# Reworking a Minibinder Against the N-Acetyltransferase GCN5

The target is the N-acetyltransferase GCN5 from Gallaecimonas, and the binder is a 67-residue minibinder.

Target sequence: MLLETPRLTLSPTGPLDRDFFFALQSDPSVMAFVANNRTEAMIEDKFQQACLPWDKTAPQWLSLVVREKASNSPIGLHGFRCNWAHRQAELGFLFAPAFQGQGYAKEATLAIIALARDLGFHKLAAVVTSGNTPSAGLLEKCGFEREGVLKEHFLLNGRWHDDWHYGLLLGQ

Starting binder sequence: MKKLSEKERNRLMFIFMSAVFLFLQENWDKFSPEERERVKKELKEVLDAADPKIGKWYYNYFLSNFG

Backbone model:
């Protein structure tokens, strides 16, 4: 599997991506709205799951490394977790700070939406922790709509946050 | 003797392929074009023999990185 956009490639996470995966998952600025501090053991488990063979019926996340074509540098992780029985998937993404705010996340997300449509999904979902306005804005620019708010649903760094639930119907 | 679960086989295959890819990453630039083609052919044969689904996944990953 290889997705291409004007500036990016997206390809499956594998054993050679370990250093980037760990660097991104360990970066407090990247993880600020995503998770409390993760141990190396927790990140290792996530990495091994990310490297497993995947198809749309798999229980684990599809994990793709987003690379800038010009430099061949990894700049982010993007993918989704499937509920194929209901033709639904939930998006997740992380981008390195140096590559935020340049339209890369939107470009990658549009490629992921196209992939999900080609695979036959009916709906995409995403959950954004309150205060993460850049991620909410990205989803809205990609055509997602906020469908609900679960108040004080996520305890992050000692503070309760709402979960903003987004959806995109893939149509047709 | 109990059969390995799909999860156990996938984890073992991940461990073995990690070693193979790290070796290739370190040594790929040292191979001649002829040696690279031999590695491509032999790796495909081994992976196809091991498991059609898992083998195809890792062979595609190999092509993406060394192709």
């Amino acid at each position: 599997m290889l997705l291409e956009t004007p500036r990016l490639t997206l390809s499956p996470t594998g054993p050679l991506d370990r250093d980037f995966f760990f660097a991104l998952q360990s970066d407090p600025s990247v993880m600020a709205f995503v998770a409390n501090n993760r141990t190396e053991a927790m990140i290792e488990d996530k990495f091994q799951q990310a490297c497993l063979p995947w198809d749309k019926t798999a229980p684990q996340w599809l994990s793709l490394v987003v690379r800038e074509k010009a430099s061949n540098s990894p700049i982010g992780l993007h993918g989704f977790r499937c509920n194929w029985a209901h033709r639904q998937a939930e998006l997740g993404f992380l981008f390195a700070p140096a590559f935020q705010g340049q339209g890369y996340a939107k470009e990658a997300t549009l490629a992921i939406i196209a992939l999900a449509r080609d695979l036959g999904f009916h709906k995409l979902a995403a959950v954004v922790t309150s205060g993460n306005t850049p991620s909410a804005g990205l989803l809205e620019k990609c055509g997602f709509e906020r469908e609900g708010v679960l108040k004080e649903h996520f305890l992050l760094n000692g503070r309760w946050h709402d979960d903003w639930h987004y959806g995109l119907l893939l149509g047709q | 003797m109990k059969k390995l679960s799909e999860k156990e086989r996938n984890r073992l295959m991940f461990i073995f392929m990690s070693a193979v890819f790290l070796f290739l990453q370190e040594n790929w630039d040292k191979f001649s074009p002829e040696e690279r083609e031999r590695v491509k052919k032999e790796l495909k044969e081994v992976l196809d023999a091991a498991d059609p689904k898992i083998g195809k996944w890792y062979y595609n990953y190999f092509l993406s990185n060394f192709g």

Every structure and every binding result described here comes out of a computer model; none has been measured in a laboratory.

## 1. Arg11Gln/Tyr61Lys

The first mutant carries two replacements. On the binder's first helix, Arg11 hydrogen-bonds to the target's Gln48, and glutamine takes its place. On the third helix, Tyr61 becomes lysine. Tyr61 packs against the target's Gly14, Pro15 and Leu16, and also hydrogen-bonds to Asp17 and to the backbone of Leu16.

The pair brings a predicted loss, so the starting design remains the running best. Neither Gln11 nor Lys61 settles into a dependable position against the target. A likely reason is that lysine, though it could attract Asp17 by charge, lacks the aromatic ring that covers the loop. Because both positions change at once, the loss can't be assigned to either.

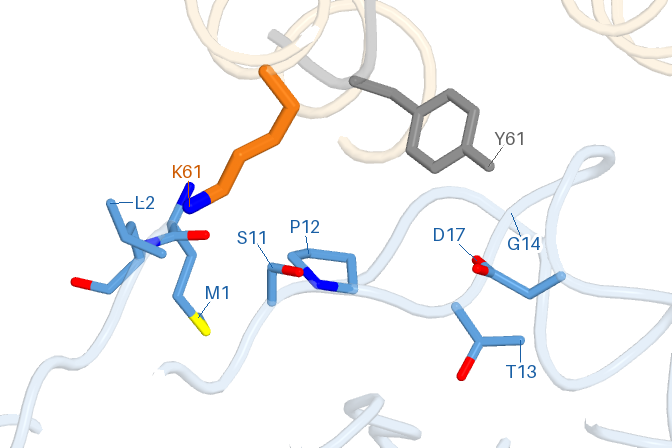
Tyr61Lys, with the old side chain in gray, the new one in orange and target residues, including Gly14 and Asp17, in blue. Each close-up shows one of several predicted models, with close polar atoms joined by dashes; only those that persist from model to model count as bonds in the text.

## 2. Leu22Trp

Leu22 sits on the first helix, at the edge of the interface, where it makes only marginal contact with the target's Leu16. The replacement is tryptophan, a much larger and aromatic side chain.

The predicted binding is essentially unchanged, and the running best stays as it is. Trp22 does pack against Leu16, so the added bulk finds the target. One more contact with a residue that other binder side chains already cover may simply add little.

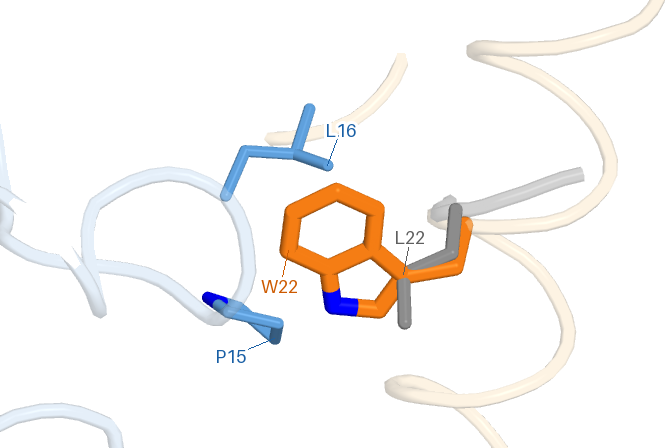
Leu22Trp beside the target's Pro15 and Leu16.

## 3. Asn10Gln

Asn10, near the start of the first helix, lies close to the target's Leu52 but hardly engages it. Glutamine keeps the same amide group and adds one carbon to the side chain.

The modelled interface improves, and Asn10Gln is carried forward into the running best. Gln10 now packs against Leu52, in the loop that follows the target's helix. The extra length probably lets the side chain reach a surface that asparagine falls short of, with no change in charge.

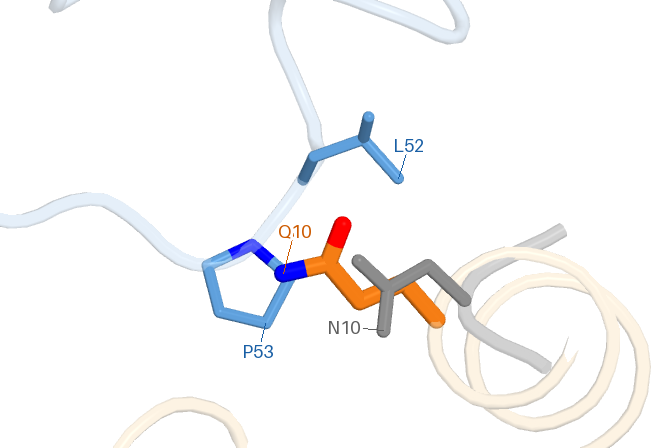
Asn10Gln beside the target's Leu52 and Pro53.

## 4. Asn65Thr

Asn65 is near the end of the third helix, where it packs against the target's Leu16. Threonine is shorter and branched, and it exchanges the amide for a hydroxyl and a methyl group.

This mutant is predicted to bind more weakly than the running best, which therefore stands. Thr65 has no reliable contact with the target, and the packing on Leu16 is gone. The shorter side chain may not extend far enough to replace it.

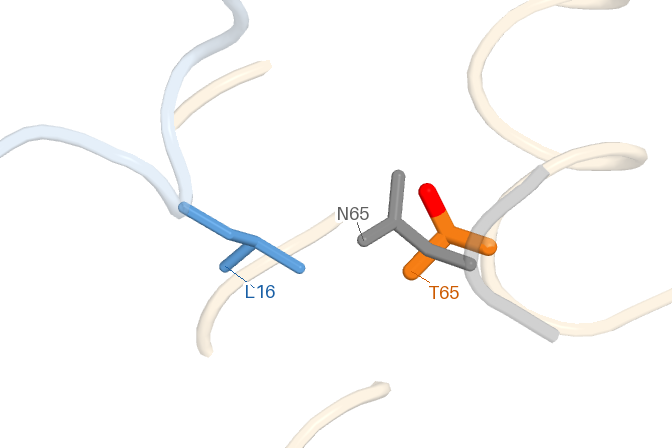
Asn65Thr beside the target's Leu16.

## 5. Phe21Leu

Phe21, on the first helix, packs against Pro15 and Leu16 in the target's loop. The replacement is leucine, which is still hydrophobic but smaller and not aromatic.

Here the model reports a gain, and Phe21Leu joins Asn10Gln in the running best. Leu21 keeps both of the old contacts. Elsewhere, the binder's Tyr58 picks up a hydrogen bond to the backbone of the target's Cys51. Perhaps the smaller side chain lets the two surfaces settle slightly differently, though the contacts alone don't prove that link.

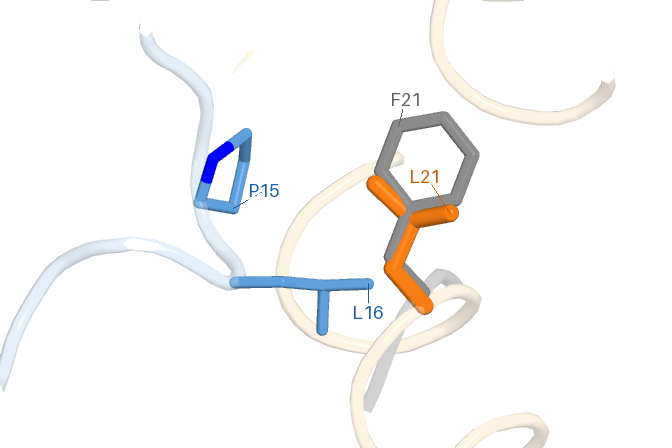
Phe21Leu beside the target's Pro15 and Leu16.

## 6. Trp57Lys

Trp57 lies on the third helix and packs against three target residues: Pro12, Pro53 and Trp54. Lysine replaces this broad aromatic side chain with a flexible chain ending in a positive charge.

The predicted loss is large, and the running best is unchanged. Lys57 finds no steady place on the target, so all three packing contacts disappear. This patch of prolines and tryptophan is mostly hydrophobic, and a charged side chain is probably a poor substitute for a flat aromatic one there.

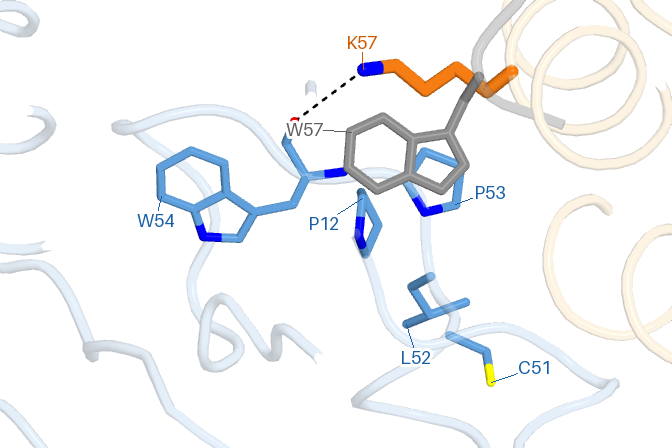
Trp57Lys beside target residues including Pro12, Pro53 and Trp54.

## 7. Phe66Trp

Phe66, next to the binder's C-terminus, packs against the target's Leu16. Tryptophan keeps the aromatic character and adds size.

The modelled interface deteriorates, and phenylalanine stays in the running best. Trp66 still packs against Leu16, so the contacts don't explain the result. The larger ring system may fit less comfortably at this spot, but that is only a guess.

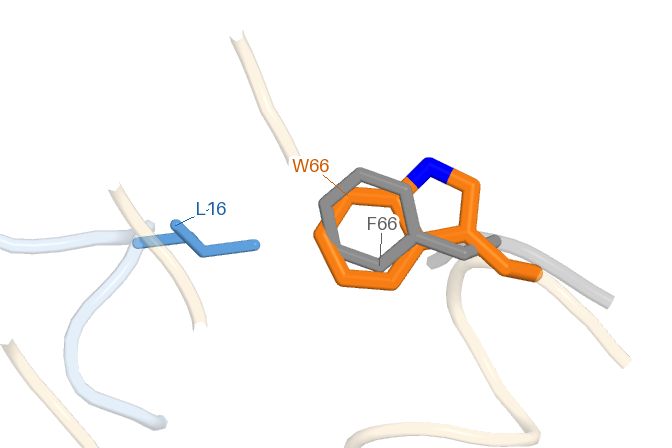
Phe66Trp beside the target's Leu16.

## 8. Ser18Asn

Ser18 is in the middle of the first helix, where its small side chain packs against the target's Pro15. Asparagine is larger and carries a polar amide.

The mutant falls far behind the running best in predicted binding and is not carried forward. Asn18 has no dependable contact, and the packing on Pro15 is lost. A bulkier polar group is probably hard to accommodate where a small side chain meets a proline.

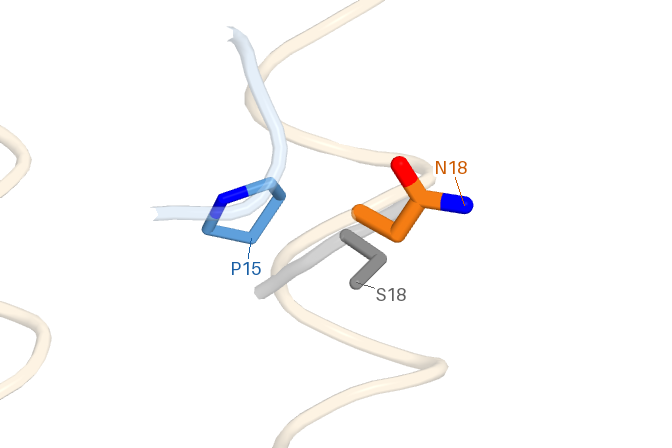
Ser18Asn beside the target's Pro15.

## 9. Glu6Leu

Glu6 is close to the start of the first helix and has no steady contact with the target. Leucine removes its negative charge and puts a hydrophobic side chain in its place.

The mutant is predicted to bind more tightly, and Glu6Leu enters the running best alongside Asn10Gln and Phe21Leu. Yet Leu6 has no steady contact with the target either. Nothing at the interface accounts for the gain, so its cause remains open.

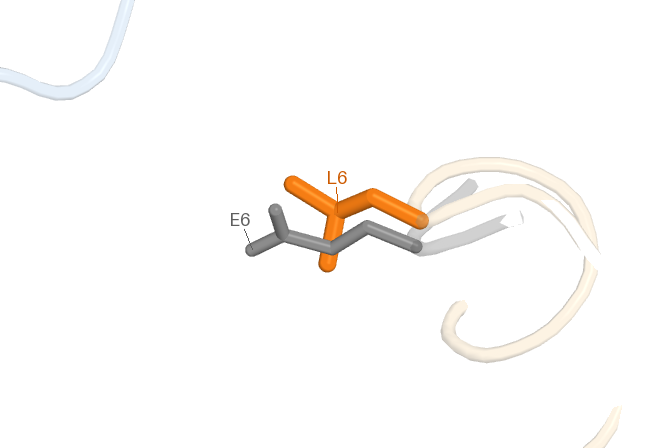
Glu6Leu, with no target residue close enough to be drawn.

## 10. Phe14Met

Phe14, on the first helix, packs against the target's Pro15 in the loop and against Phe47, Gln48 and Cys51 on the target's helix. Methionine is also hydrophobic, but it is flexible and has no ring.

The replacement leads to a predicted loss, leaving the running best in place. Met14 still packs on Gln48 and Cys51 but no longer on Pro15 or Phe47. Gln10 gains packing on Pro53, which evidently doesn't make up the difference in the model. The likely cost is the aromatic surface that reached both the loop and the helix.

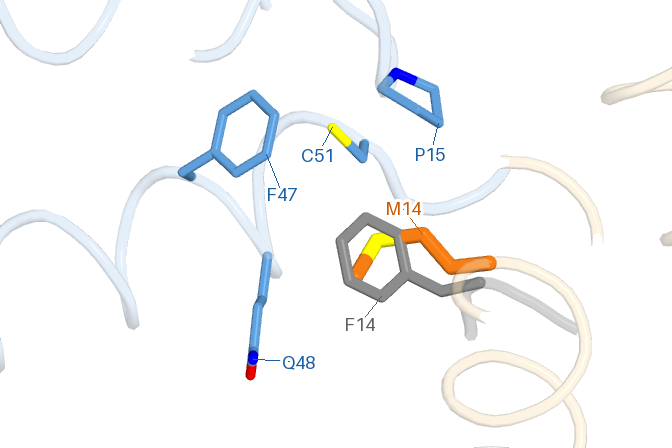
Phe14Met beside the target's Pro15, Phe47, Gln48 and Cys51.

## 11. Ser18Thr/Ser64Ile

Two serines change together. Ser18 packs against the target's Pro15, and threonine adds one methyl group there while keeping the hydroxyl. Ser64, on the third helix, has no steady contact with the target, and its replacement is the larger, hydrophobic isoleucine.

Together they improve the modelled interface, and both are carried forward. The running best now holds Glu6Leu, Asn10Gln, Ser18Thr, Phe21Leu and Ser64Ile. Thr18 keeps the packing on Pro15, while Ile64 gains a contact with the target's Ser11. Added hydrophobic surface is a plausible source of the gain, but the two replacements are not separated, so neither can claim it.

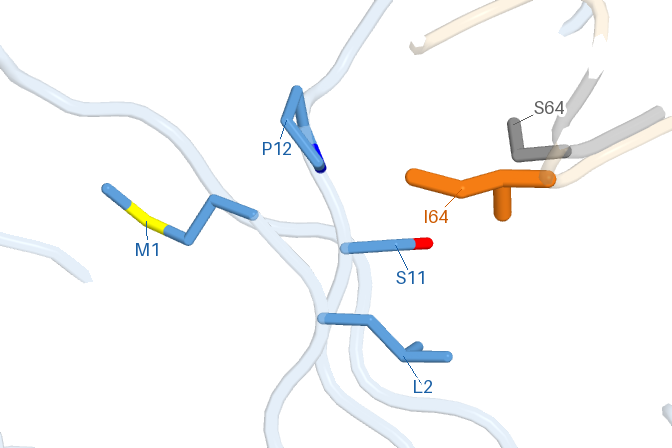
Ser64Ile beside target residues including Ser11 and Pro12.

## 12. Ile54Leu/Trp57Lys

This mutant pairs two replacements on the third helix. Ile54 packs against the target's Pro53 and becomes leucine, a side chain of the same size with a different branching pattern. Trp57 becomes lysine again; in the running best it packs against Pro12, Leu52, Pro53 and Trp54.

The modelled interface deteriorates sharply, so the running best holds. Leu54 retains its packing on Pro53. Lys57 packs on Leu52 and Pro53 and hydrogen-bonds to the backbone of Leu52, but Pro12 and Trp54 are left without it. Tyr58's hydrogen bond to Cys51 and Tyr61's packing on Pro12 also vanish. The lost aromatic surface is the likelier problem, although this mutant alone can't exclude a part for Leu54.

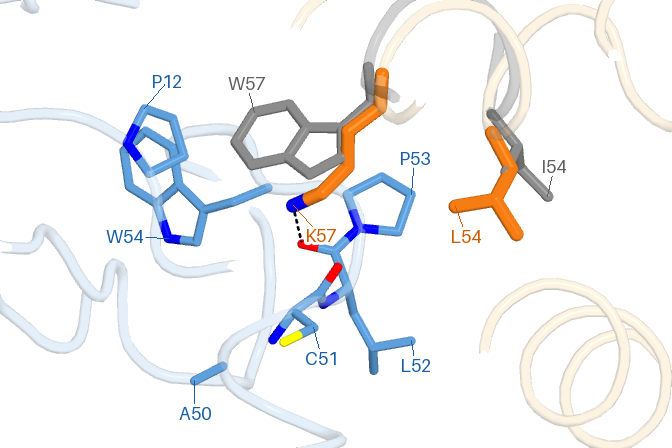
Ile54Leu and Trp57Lys beside target residues including Pro12, Leu52, Pro53 and Trp54.

## 13. Phe14Met/Trp57Lys

Here one aromatic residue is replaced on each of two helices. Phe14 packs against the target's Pro15, Gln48 and Cys51 in the running best, and it becomes methionine. Trp57, packed on Pro12, Leu52, Pro53 and Trp54, becomes lysine.

Predicted binding is far weaker, and neither replacement is kept. Met14 packs on Phe47, Gln48 and Cys51 but gives up Pro15. Lys57 packs on Cys51, Leu52 and Pro53 and hydrogen-bonds to the backbones of Cys51 and Leu52, again without touching Pro12 or Trp54. Tyr58 swaps its hydrogen bond to Cys51 for packing on Pro15, and Tyr61 loses Pro12. Hydrogen bonds from lysine apparently don't compensate for the missing aromatic packing.

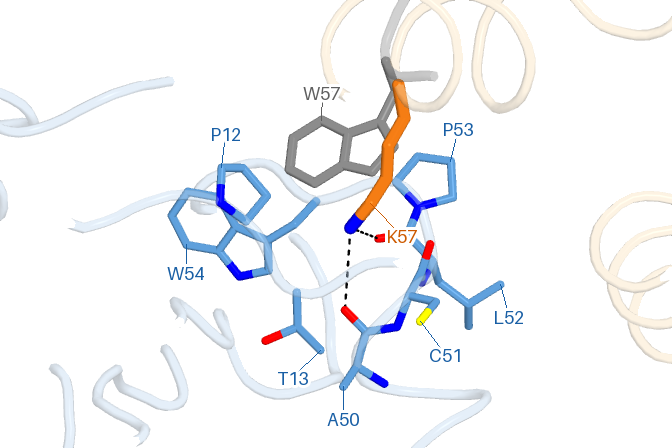
Trp57Lys beside target residues including Pro12, Cys51, Leu52 and Trp54.

## 14. Trp57Lys

Now the lysine replacement stands alone in the current running best, where Trp57 packs against Pro12, Leu52, Pro53 and Trp54.

Once more the predicted loss is large, and tryptophan stays. Lys57 packs on Leu52 and Pro53 and hydrogen-bonds to the backbone of Leu52. Contact with Pro12 and Trp54 is missing, as are Tyr58's hydrogen bond to Cys51 and Tyr61's packing on Pro12. With no second replacement to share the blame, the result points to position 57 itself, where a charged, flexible chain seems unable to cover what the aromatic rings cover.

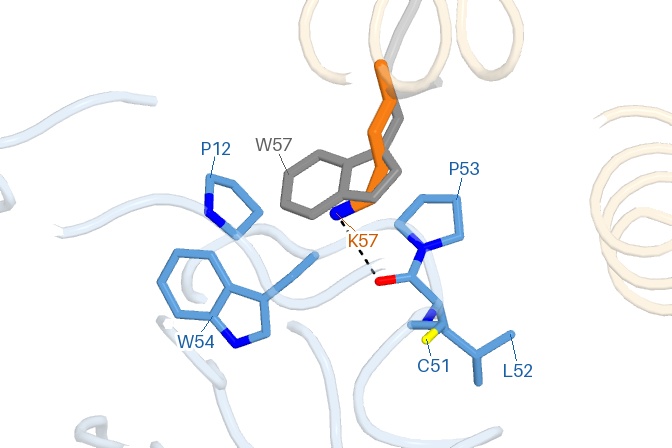
Trp57Lys beside target residues including Pro12, Leu52, Pro53 and Trp54.

## 15. Phe14Met/Ile15Pro

Two neighbours on the first helix change. Phe14, which packs on the target's Pro15, Gln48 and Cys51, becomes methionine. Ile15 has no steady contact with the target and becomes proline, a residue that often disturbs helices because its backbone has no hydrogen to donate.

The predicted binding comes out level with the running best, which is kept. Met14 loses Pro15 but holds Gln48 and Cys51, and Pro15 of the binder touches nothing on the target. Around them, Leu6 gains packing on Pro53, Leu22 on Leu16, and Gln10 a hydrogen bond to the backbone of Cys51. Against that, Gln25 loses Leu16, and Trp57 loses Pro12 and Trp54. These gains and losses may roughly cancel.

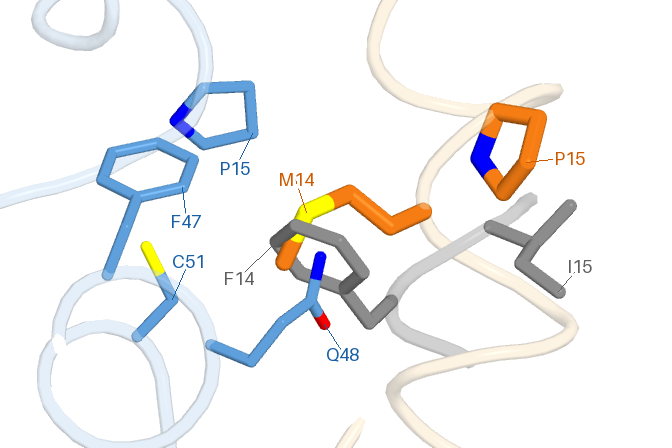
Phe14Met and Ile15Pro beside the target's Pro15, Phe47, Gln48 and Cys51.

## 16. Asp29Ser

Asp29 is toward the far end of the first helix, without steady contact with the target. Serine removes the negative charge and shortens the side chain.

The model sees no real difference, and the running best keeps its aspartate. Ser29 has no steady contact either, which fits a position that lies outside the interface.

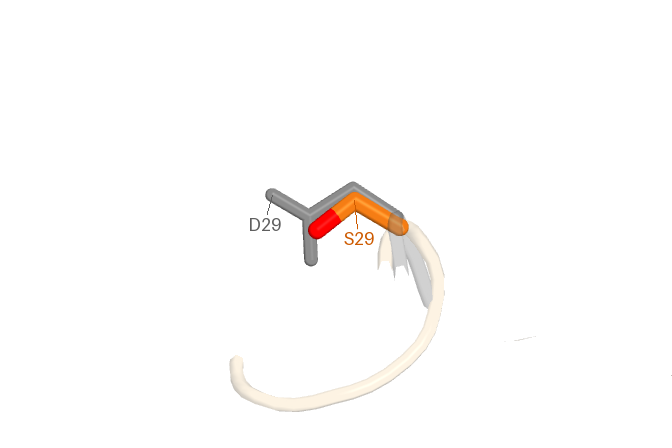
Asp29Ser, with no target residue near enough to be drawn.

## 17. Phe14Met/Asn65Gln

Phe14, packed on the target's Pro15, Gln48 and Cys51, becomes methionine. Asn65, packed on Leu16, becomes glutamine, which keeps the amide and is one carbon longer.

Predicted binding is about equal to that of the running best, so nothing is carried forward. Met14 keeps Gln48 and Cys51 but not Pro15, while Gln65 preserves the packing on Leu16. Gln10 gains Pro53, and Tyr61 loses Pro12. Glutamine is probably long enough to maintain the contact at position 65, but its own effect can't be separated from that of Met14.

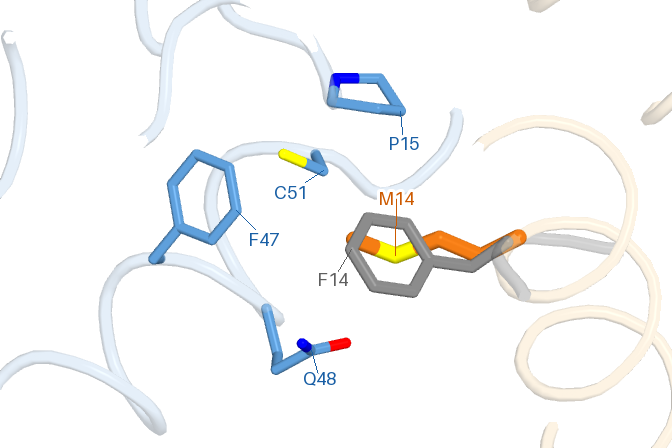
Phe14Met beside the target's Pro15, Phe47, Gln48 and Cys51.

## 18. Trp57Lys/Asn60Asp

Both replacements are on the third helix. Trp57, which packs on Pro12, Leu52, Pro53 and Trp54, becomes lysine. Asn60 has no steady contact with the target and becomes aspartate, gaining a negative charge.

This mutant is predicted to bind much more weakly, and the running best stands. Lys57 packs only on Pro53, and Asp60 makes no steady contact. Tyr58 gains packing on Pro15 but loses its hydrogen bond to Cys51, and Tyr61 loses Pro12. The missing tryptophan is again the likeliest cause, though any contribution from Asp60 is not isolated.

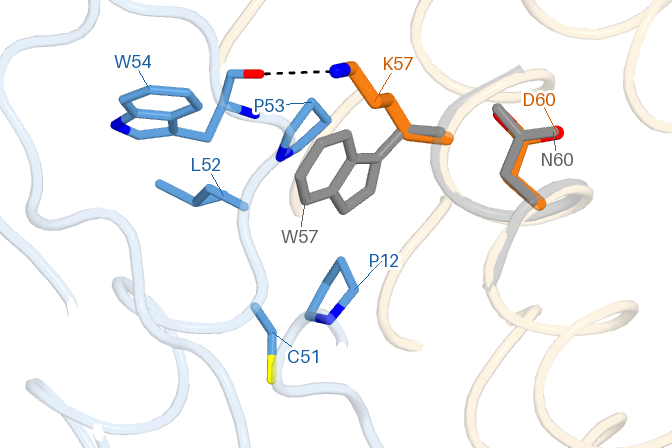
Trp57Lys and Asn60Asp beside target residues including Pro12, Leu52, Pro53 and Trp54.

## The final design

The overall best is the design reached with Ser18Thr/Ser64Ile, which also carries Glu6Leu, Asn10Gln and Phe21Leu. Its predicted improvement over the starting design is large.

Final binder sequence: MKKLSLKERQRLMFIFMTAVLLFLQENWDKFSPEERERVKKELKEVLDAADPKIGKWYYNYFLINFG

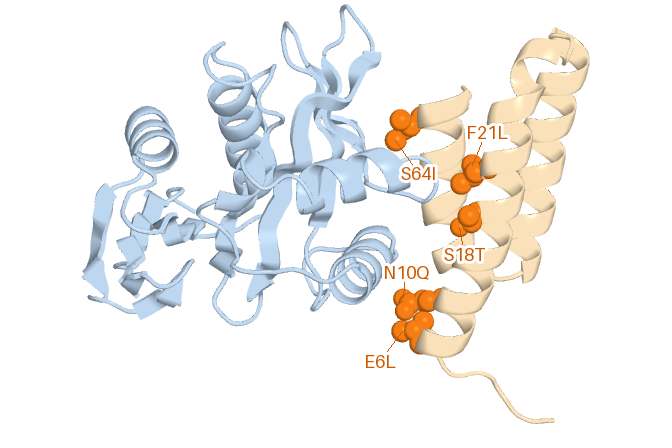
The whole final complex, with the target in pale blue, the binder in pale orange and the side chains that differ from the start as orange spheres.

## What this target wants from a binder

The predictions favor a binder that lays two helices over a largely hydrophobic surface, formed by the target's Pro12, Pro15 and Leu16 on one side and Leu52, Pro53 and Trp54 on the other.

Position 57 gives the clearest lesson: keep a broad aromatic side chain there. Lysine brings a large predicted loss every time, alone or in company, even when it forms hydrogen bonds of its own. At position 14, phenylalanine is the safer choice. Methionine alone is predicted to be worse, yet it comes out level in two of its pairings, so the preference is less firm.

Facing Pro15, position 18 favors a small side chain: asparagine is strongly disfavored, while threonine is accepted in a pair that improves. Leucine serves better than phenylalanine at position 21. At position 10, glutamine's extra reach toward Leu52 helps. Near Leu16, position 65 appears to need length, since threonine loses the contact and glutamine keeps it, while position 66 favors phenylalanine over tryptophan.

Tyr61 combines ring packing with hydrogen bonds to Asp17 and Leu16 and is worth keeping, although its replacement was tried only together with that of Arg11. Isoleucine at position 64 is promising but shares its credit with Thr18. Leucine at position 6 is favored for reasons the contacts don't reveal.

Above all, the predictions advise against putting a charge where an aromatic ring covers proline and tryptophan, and against assuming that a new contact always means tighter binding.